Nanobody design against a Capnocytophaga ribbon-helix-helix antitoxin

An aspartate set among leucines and an isoleucine on a helix marks this site on the target, a ribbon-helix-helix domain antitoxin from a Capnocytophaga toxin-antitoxin system. The structures and binding effects described here are calculated, with none observed in an experiment.

Target sequence: MLLEEEFEKALSLKEEPKSSLLMIDLVLLARSENISDKEIKATLRHLFVKYYEEGNNNNGESRDKADKIADLLDAIEYDRV

Starting nanobody sequence: EVQLVESGGGLVQPGGSLRLSCAASGRTSNIRLMGWYRQAPGKGRELVAGIIARGGHTGYADSVKGRFTISRDNAKNTLYLQMNSLRPEDTAVYYCAFSTSLSGGLTSGGYTYWGQGTLVTVSS

Folding the sequences together gives this model.
């Protein structure tokens, strides 16, 4: 599974709750394929930096993507996912 | 193949409650998302509540958060939507949908099974 590419596809969906549910499903699928939470979080942090930097250039869509990634990272950290 | 049959729709006053049921039959082992969509007259079909088969995580459209609750009874293979504090804008045909992909069949690898729909009318 190319995890980063799958997260990018989920983030490109603008319709909620689909996008957020797909992000969660991808975390669970990655775990079932024995991808560690360390690697999952590293992938999400890489994408967060990308979209955070794009959001600083007045790109509201990228800011929204960064916010979703931050929320998912928090959910993983506090065992809500 | 999966067959879905909705029930529980009807006429209700604003502020009222309804519980929709979706009885599923057939092979559901490859289903990743179960959800309730609605379509109001002249509008597109929108996902209002979804539940992921793996792990049971739920999600809701902003317009229904805090009022609607999706749940599943695995023993009965039935999906529910509890709708509370109903408003006239909730008036729509509600559809149960089971999807093999979370994109709802938007990719060539996904497929969505649909029920026939059940009408919910919220009116004084």
């Amino acid at each position: 599974m190319l995890l980063e590419e799958e997260f990018e596809k989920a983030l490109s969906l603008k319709e909620e709750p689909k996008s957020s549910l797909l992000m969660i499903d991808l975390v669970l699928l990655a775990r079932s394929e024995n991808i560690s939470d360390k690697e999952i979080k590293a992938t999400l942090r890489h994408l967060f930096v990308k979209y955070y930097e794009e959001g600083n250039n007045n790109n509201g869509e990228s800011r929204d993507k960064a916010d979703k990634i931050a929320d998912l990272l928090d959910a993983i950290e506090y065992d809500r996912v | 193949e999966v067959q879905l049959v909705e029930s529980g729709g009807g006429l209700v006053q604003p502020g009222g409650s309804l519980r929709l049921s979706c009885a599923a039959s057939g092979r559901t082992s490859n289903i990743r998302l179960m959800g309730w969509y609605r379509q109001a007259p002249g509008k597109g079909r929108e996902l209002v509540a979804g539940i992921i088969a793996r792990g049971g995580h739920t999600g809701y459209a902003d317009s229904v958060k805090g009022r609607f609750t999706i749940s599943r009874d695995n023993a009965k293979n039935t999906l529910y939507l509890q709708m509370n504090s109903l408003r006239p804008e909730d008036t729509a045909v509600y559809y149960c949908a089971f999807s093999t992909s979370l994109s709802g069949g938007l990719t060539s690898g996904g497929y969505t099974y649909w029920g026939q729909g059940t009408l919910v009318t919220v009116s004084s």

Numbering is sequential along each chain and follows no antibody scheme. Substitutions are always in the binder, and the residues they touch belong to the target. Each design is made from, and compared with, the best one so far, called the template.

Design 1. L102F and S103R alter CDR3, where Leu102 rests on target Leu22 and Asp25 and Ser103 grazes Lys18. The design is predicted to bind far worse, and the starting sequence remains the template. No reliable pose emerges. Arginine beside Lys18 could be repelled, but this pair cannot separate the two substitutions.

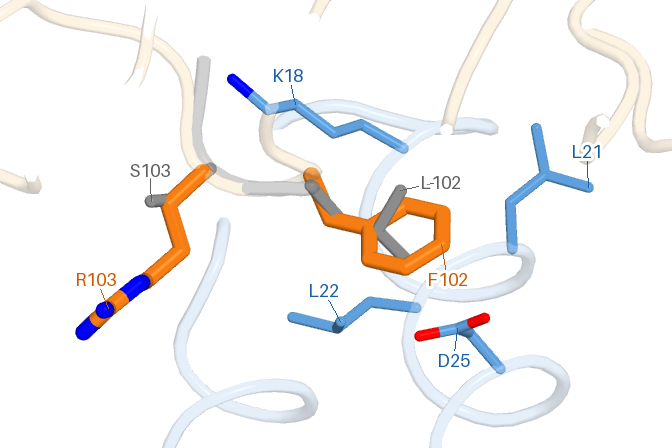
L102F and S103R near target Lys18, Leu21, Leu22 and Asp25, with old side chains gray, new ones orange and target residues blue. Dashes in these pictures mark polar contacts in a single prediction; the text follows the consensus of the predictions, so the two can differ.

Design 2. L102F again replaces the leucine on Leu22 and Asp25, now with T107L at a CDR3 position lacking steady contact. This design is expected to be a stronger binder and becomes the template. Phe102 adds Lys18 and Leu21 to its contacts, while Leu107 makes no lasting ones. Broader packing may help, though neither substitution is isolated. Since phenylalanine is tolerated here, S103R is the likelier problem in design 1.

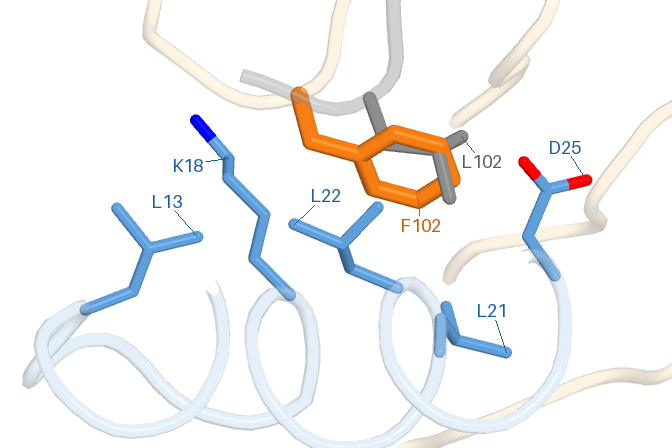
L102F with target Lys18, Leu21, Leu22 and Asp25.

Design 3. G59F puts a ring on a CDR2 glycine that brushes Pro17 and Leu21. Predicted binding is far worse, with no dependable pose. The close approach to the target probably leaves little room for a side chain.

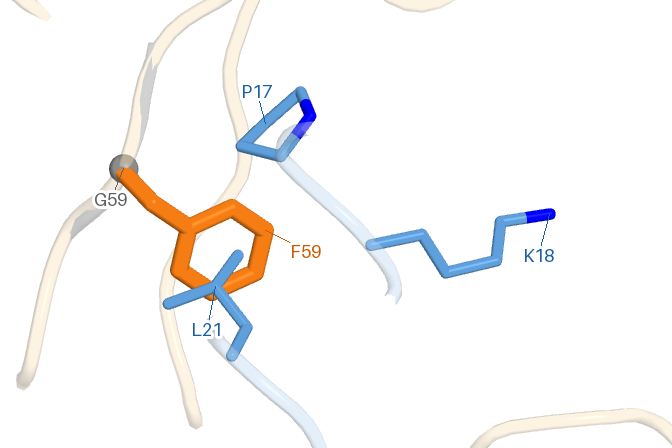
G59F overlaid on the template's pose, with target Pro17, Lys18 and Leu21.

Design 4. I52N, R54F, T58V and F102L come together. In CDR2, Ile52 covers Leu21, Ile24 and Asp25; Arg54 forms a salt bridge with Asp25 and touches Leu28 and Leu29; and Thr58 skims Leu21. Phe102 spans Lys18, Leu21, Leu22 and Asp25. A far weaker binder is expected, and its placement is uncertain. Polar asparagine on a greasy surface is one suspect among four.

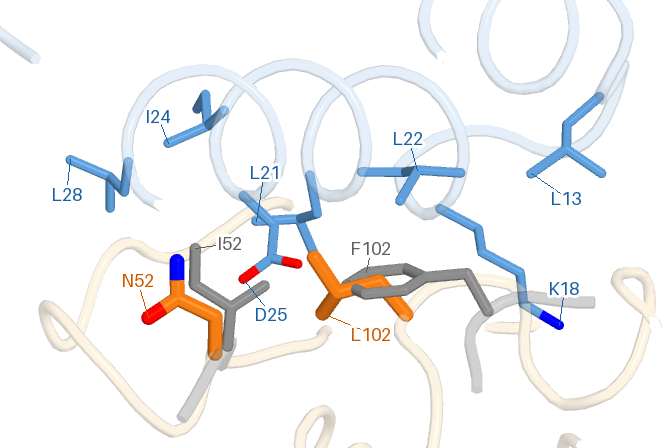
F102L and I52N overlaid on the template's pose, with target Leu21, Leu22, Ile24 and Asp25.

Design 5. I52L swaps the isoleucine on Leu21, Ile24 and Asp25 for its isomer. The design is predicted to bind about as well, so the template stands. Leu52 keeps all three partners, and binder His57 now reaches Leu28. The two similarly sized hydrophobic side chains appear interchangeable here.

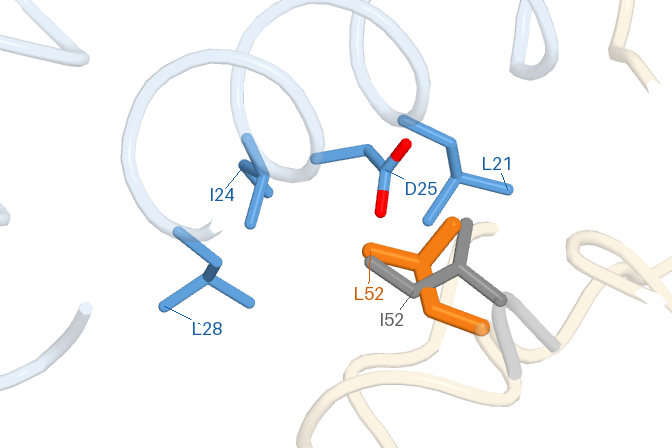
I52L with target Leu21, Ile24, Asp25 and Leu28.

Design 6. R32N replaces the CDR1 arginine that forms a salt bridge with Asp25. The result is predicted to bind worse. Asn32 has no steady partner, and Phe102 loses Lys18, although Leu107 gains Leu13. Short, neutral asparagine presumably cannot compensate the aspartate's charge.

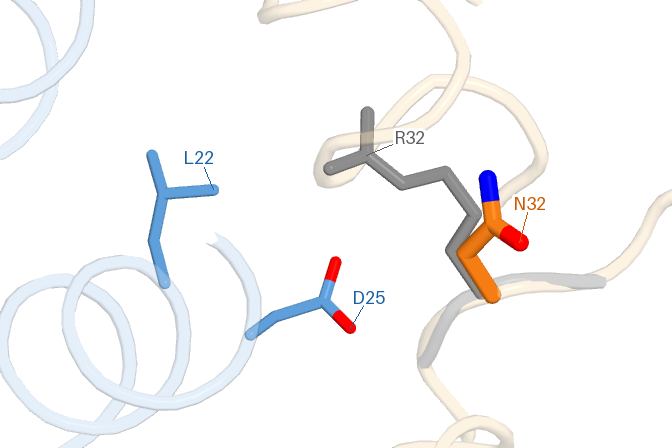
R32N with target Leu22 and Asp25.

Design 7. I52L and H57Y in CDR2 accompany F102P and L106E in CDR3. Ile52 lies on Leu21, Ile24 and Asp25, His57 on Ile24, and Phe102 on Lys18, Leu21, Leu22 and Asp25; Leu106 has no steady contact. The combination is predicted to bind better, and all four enter the template. Leu52 keeps the same partners, Tyr57 extends to Leu28 and Val81, and Pro102 retains Leu22 and Asp25. Glu106 forms a salt bridge with Lys18, despite sitting near the like-charged Glu15, and both it and Leu107 touch Leu13. The larger ring and new charge pair are plausible contributors, but neither is tested alone.

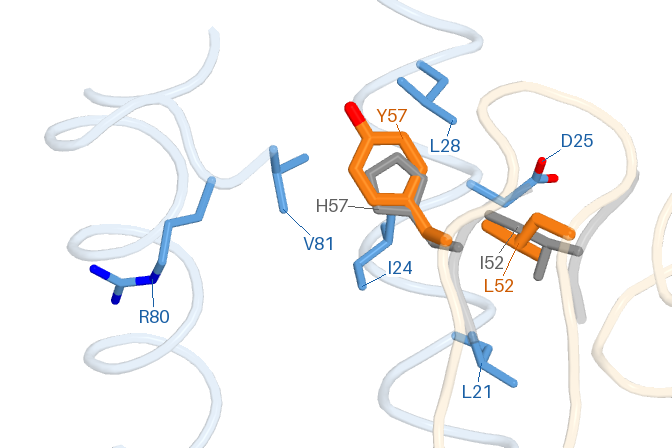
H57Y and I52L with target Leu21, Ile24, Asp25, Leu28 and Val81.

Design 8. L52A trims the leucine covering Leu21, Ile24 and Asp25. This is expected to be a far weaker binder, and no convincing pose is found. A methyl group likely leaves a gap at the center of the interface.

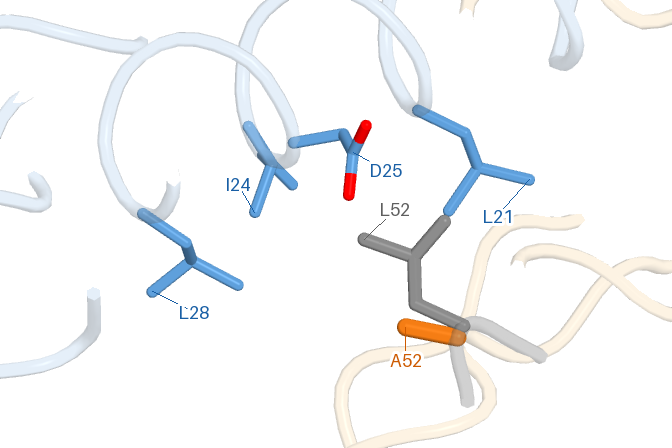
L52A overlaid on the template's pose, with target Leu21, Ile24 and Asp25.

Design 9. N30S changes a CDR1 residue without steady contact, alongside L52I, Y57H and P102A. Leu52 touches Leu21, Ile24 and Asp25; Tyr57 touches Ile24, Leu28 and Val81; and Pro102 touches Leu22 and Asp25. The design is predicted to bind worse. Contacts at 30, 52 and 102 are unchanged, while His57 loses Leu28 and gains a hydrogen bond to the Arg80 backbone. Smaller side chains at 57 and 102 may bury less surface.

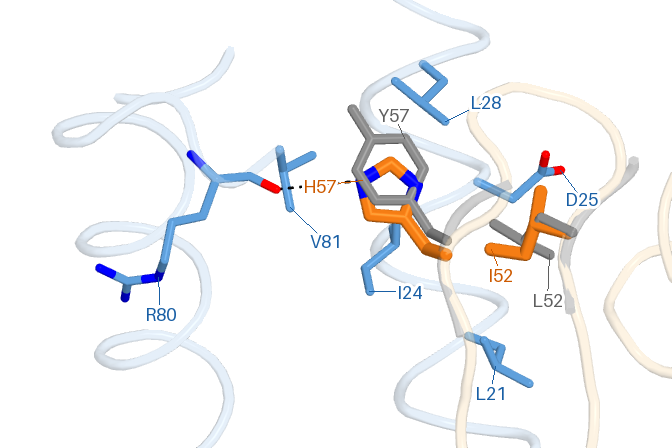
Y57H and L52I with target Leu21, Ile24, Leu28, Arg80 and Val81.

Design 10. T58I, G59N, S103T and L107F are combined. Thr58 lightly touches Leu21, Gly59 grazes Pro17 and Leu21, Ser103 skims Leu13, Lys18 and Leu22, and Leu107 rests on Lys9 and Leu13. The prediction is for far worse binding, without a settled pose. Crowding at 59 would agree with design 3, although any of the four could contribute.

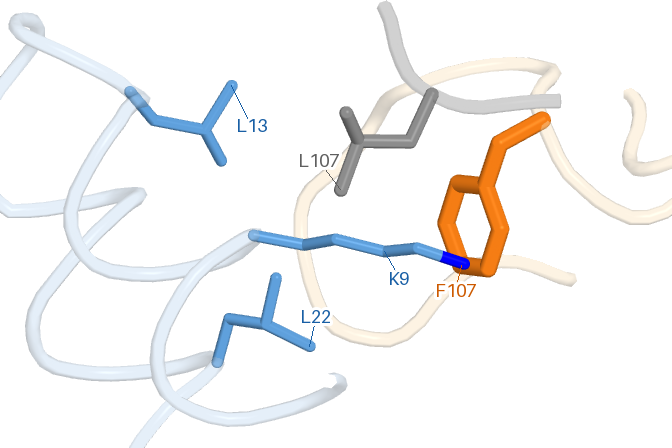
L107F overlaid on the template's pose, with target Lys9, Leu13 and Leu22.

Design 11. L52V shortens the side chain on Leu21, Ile24 and Asp25. P102E, S103D and L107Y alter the CDR3 residues lying on Leu22 and Asp25, near Leu13, Lys18 and Leu22, and on Lys9 and Leu13, respectively. A weaker binder is expected. Val52 loses Ile24, Tyr107 keeps only Lys9, and neither new acid makes steady contact. Glu106 loses its contacts, including the salt bridge, though binder Leu33 gains Leu21. Negative charge near Asp25 may push the loop away.

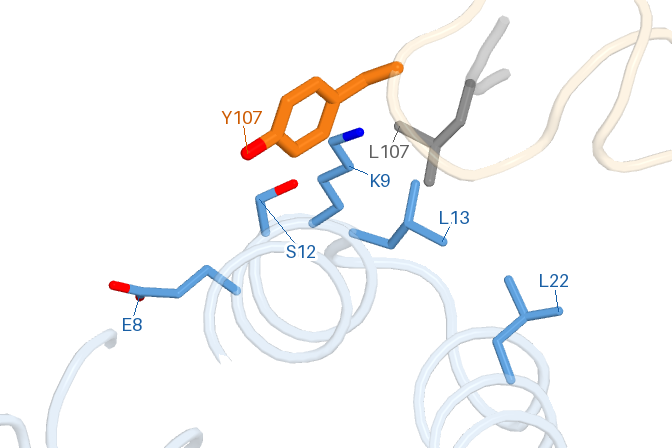
L107Y with target Lys9, Leu13 and Leu22.

Design 12. R32G, G59P, P102L and S103T replace the arginine paired with Asp25, the glycine beside Pro17 and Leu21, the proline on Leu22 and Asp25, and the serine skimming Leu13, Lys18 and Leu22. This design is predicted to bind far worse and cannot be placed reliably. Designs 3 and 6 suggest that the first two substitutions are both costly.

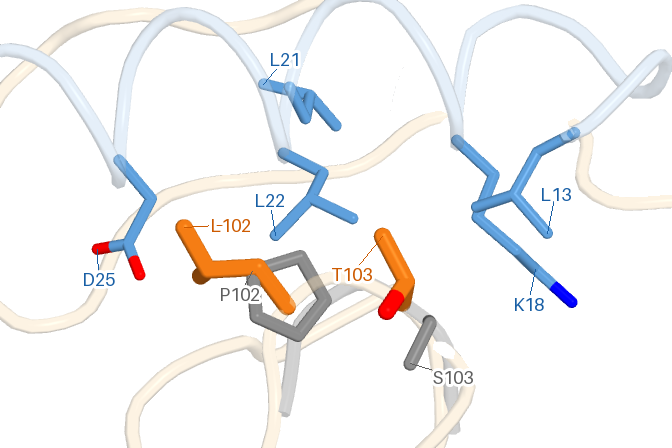
P102L and S103T overlaid on the template's pose, with target Leu13, Lys18, Leu22 and Asp25.

Design 13. R54T replaces a CDR2 arginine that, in this template, packs only against Leu28. Predicted to bind better, the design becomes the template. Thr54 keeps Leu28, while binder Arg32 gains Leu29 and Pro102 gains Leu21. A compact, neutral residue may suit this leucine better than a long charged one, letting nearby side chains settle closer.

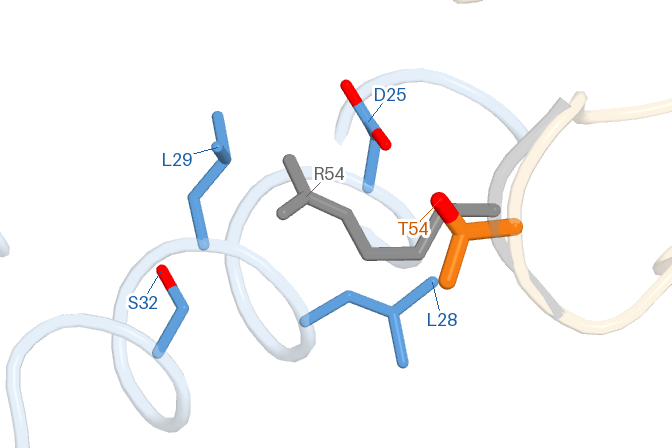
R54T with target Asp25, Leu28 and Leu29.

Design 14. G50S adds a small side chain to a CDR2 glycine just in contact with Leu21. The design is expected to be a far weaker binder, with no trustworthy pose. Even serine may be too large beside Leu21.

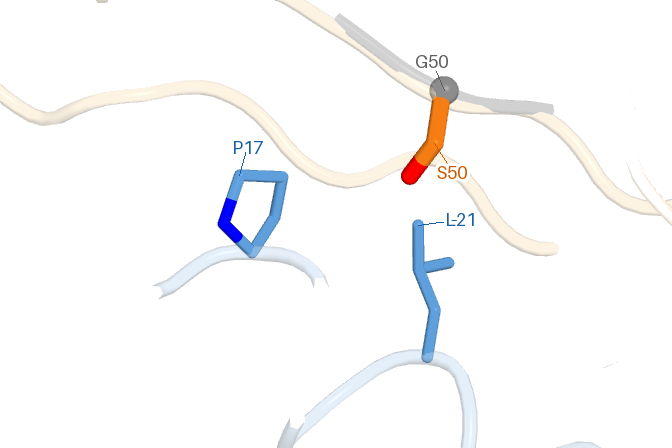
G50S overlaid on the template's pose, with target Pro17 and Leu21.

Design 15. T58Y, G59F, P102Y and E106R all add bulk. Thr58 grazes Leu21, Gly59 grazes Pro17 and Leu21, Pro102 lies on Leu21, Leu22 and Asp25, and Glu106 touches Leu13 and pairs with Lys18 near Glu15. The design is predicted to bind far worse, and its pose is unresolved. G59F could suffice, as in design 3, and Arg106 may also repel Lys18.

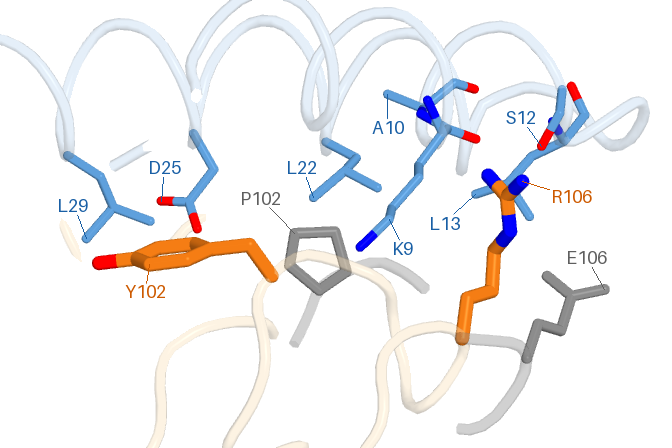
P102Y and E106R overlaid on the template's pose, with target Leu13, Leu22 and Asp25.

Design 16. L52I and Y57D change the leucine on Leu21, Ile24 and Asp25 and the tyrosine on Ile24, Leu28 and Val81. A far weaker binder is expected, with no clear pose. Since isoleucine and leucine are comparable in design 5, the likelier cause is a short, charged aspartate facing a hydrophobic patch.

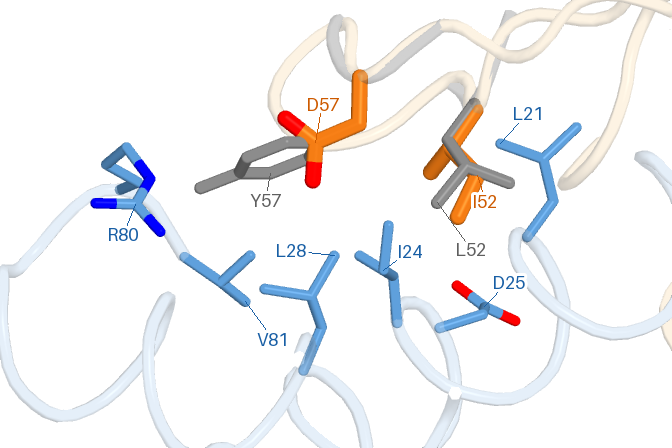
L52I and Y57D overlaid on the template's pose, with target Leu21, Ile24, Leu28 and Val81.

Design 13 is the best overall. It carries I52L, R54T, H57Y, L102P, L106E and T107L, has a confidently modelled interface, and is predicted to bind far better than the start.

Final sequence: EVQLVESGGGLVQPGGSLRLSCAASGRTSNIRLMGWYRQAPGKGRELVAGILATGGYTGYADSVKGRFTISRDNAKNTLYLQMNSLRPEDTAVYYCAFSTSPSGGELSGGYTYWGQGTLVTVSS

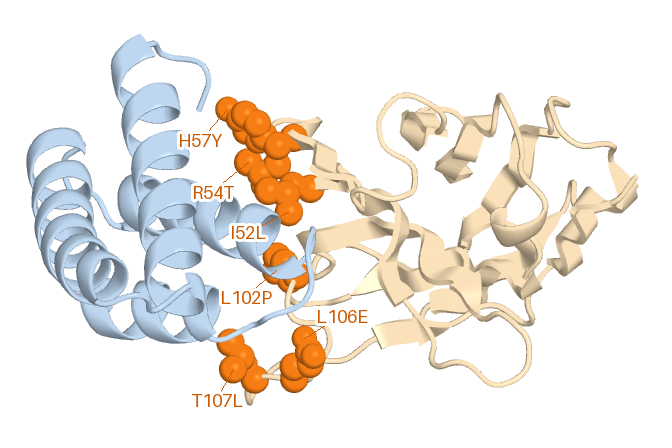
The final complex, with the target pale blue, the binder pale orange and side chains that differ from the start as orange spheres.

Against this target, the predictions favor hydrophobic cover around Asp25, with binder Arg32 meeting its charge. Position 52 needs leucine or isoleucine over target Leu21 and Ile24. Threonine at 54 suits Leu28, and tyrosine at 57 spans Ile24, Leu28 and Val81. In CDR3, the favored combination has Pro102 on Leu21 and Leu22, Glu106 paired with Lys18, and Leu107 on Lys9 and Leu13, though their separate contributions are unknown. Framework Tyr37 and Leu47, never varied, also pack against Lys18, and Leu47 meets Glu15 and Pro17.

The predictions argue against replacing Gly50 or Gly59, shrinking position 52, or giving up Arg32. On evidence from combined substitutions only, they also disfavor acids at 57, 102 and 103, and arginine at 103 or 106.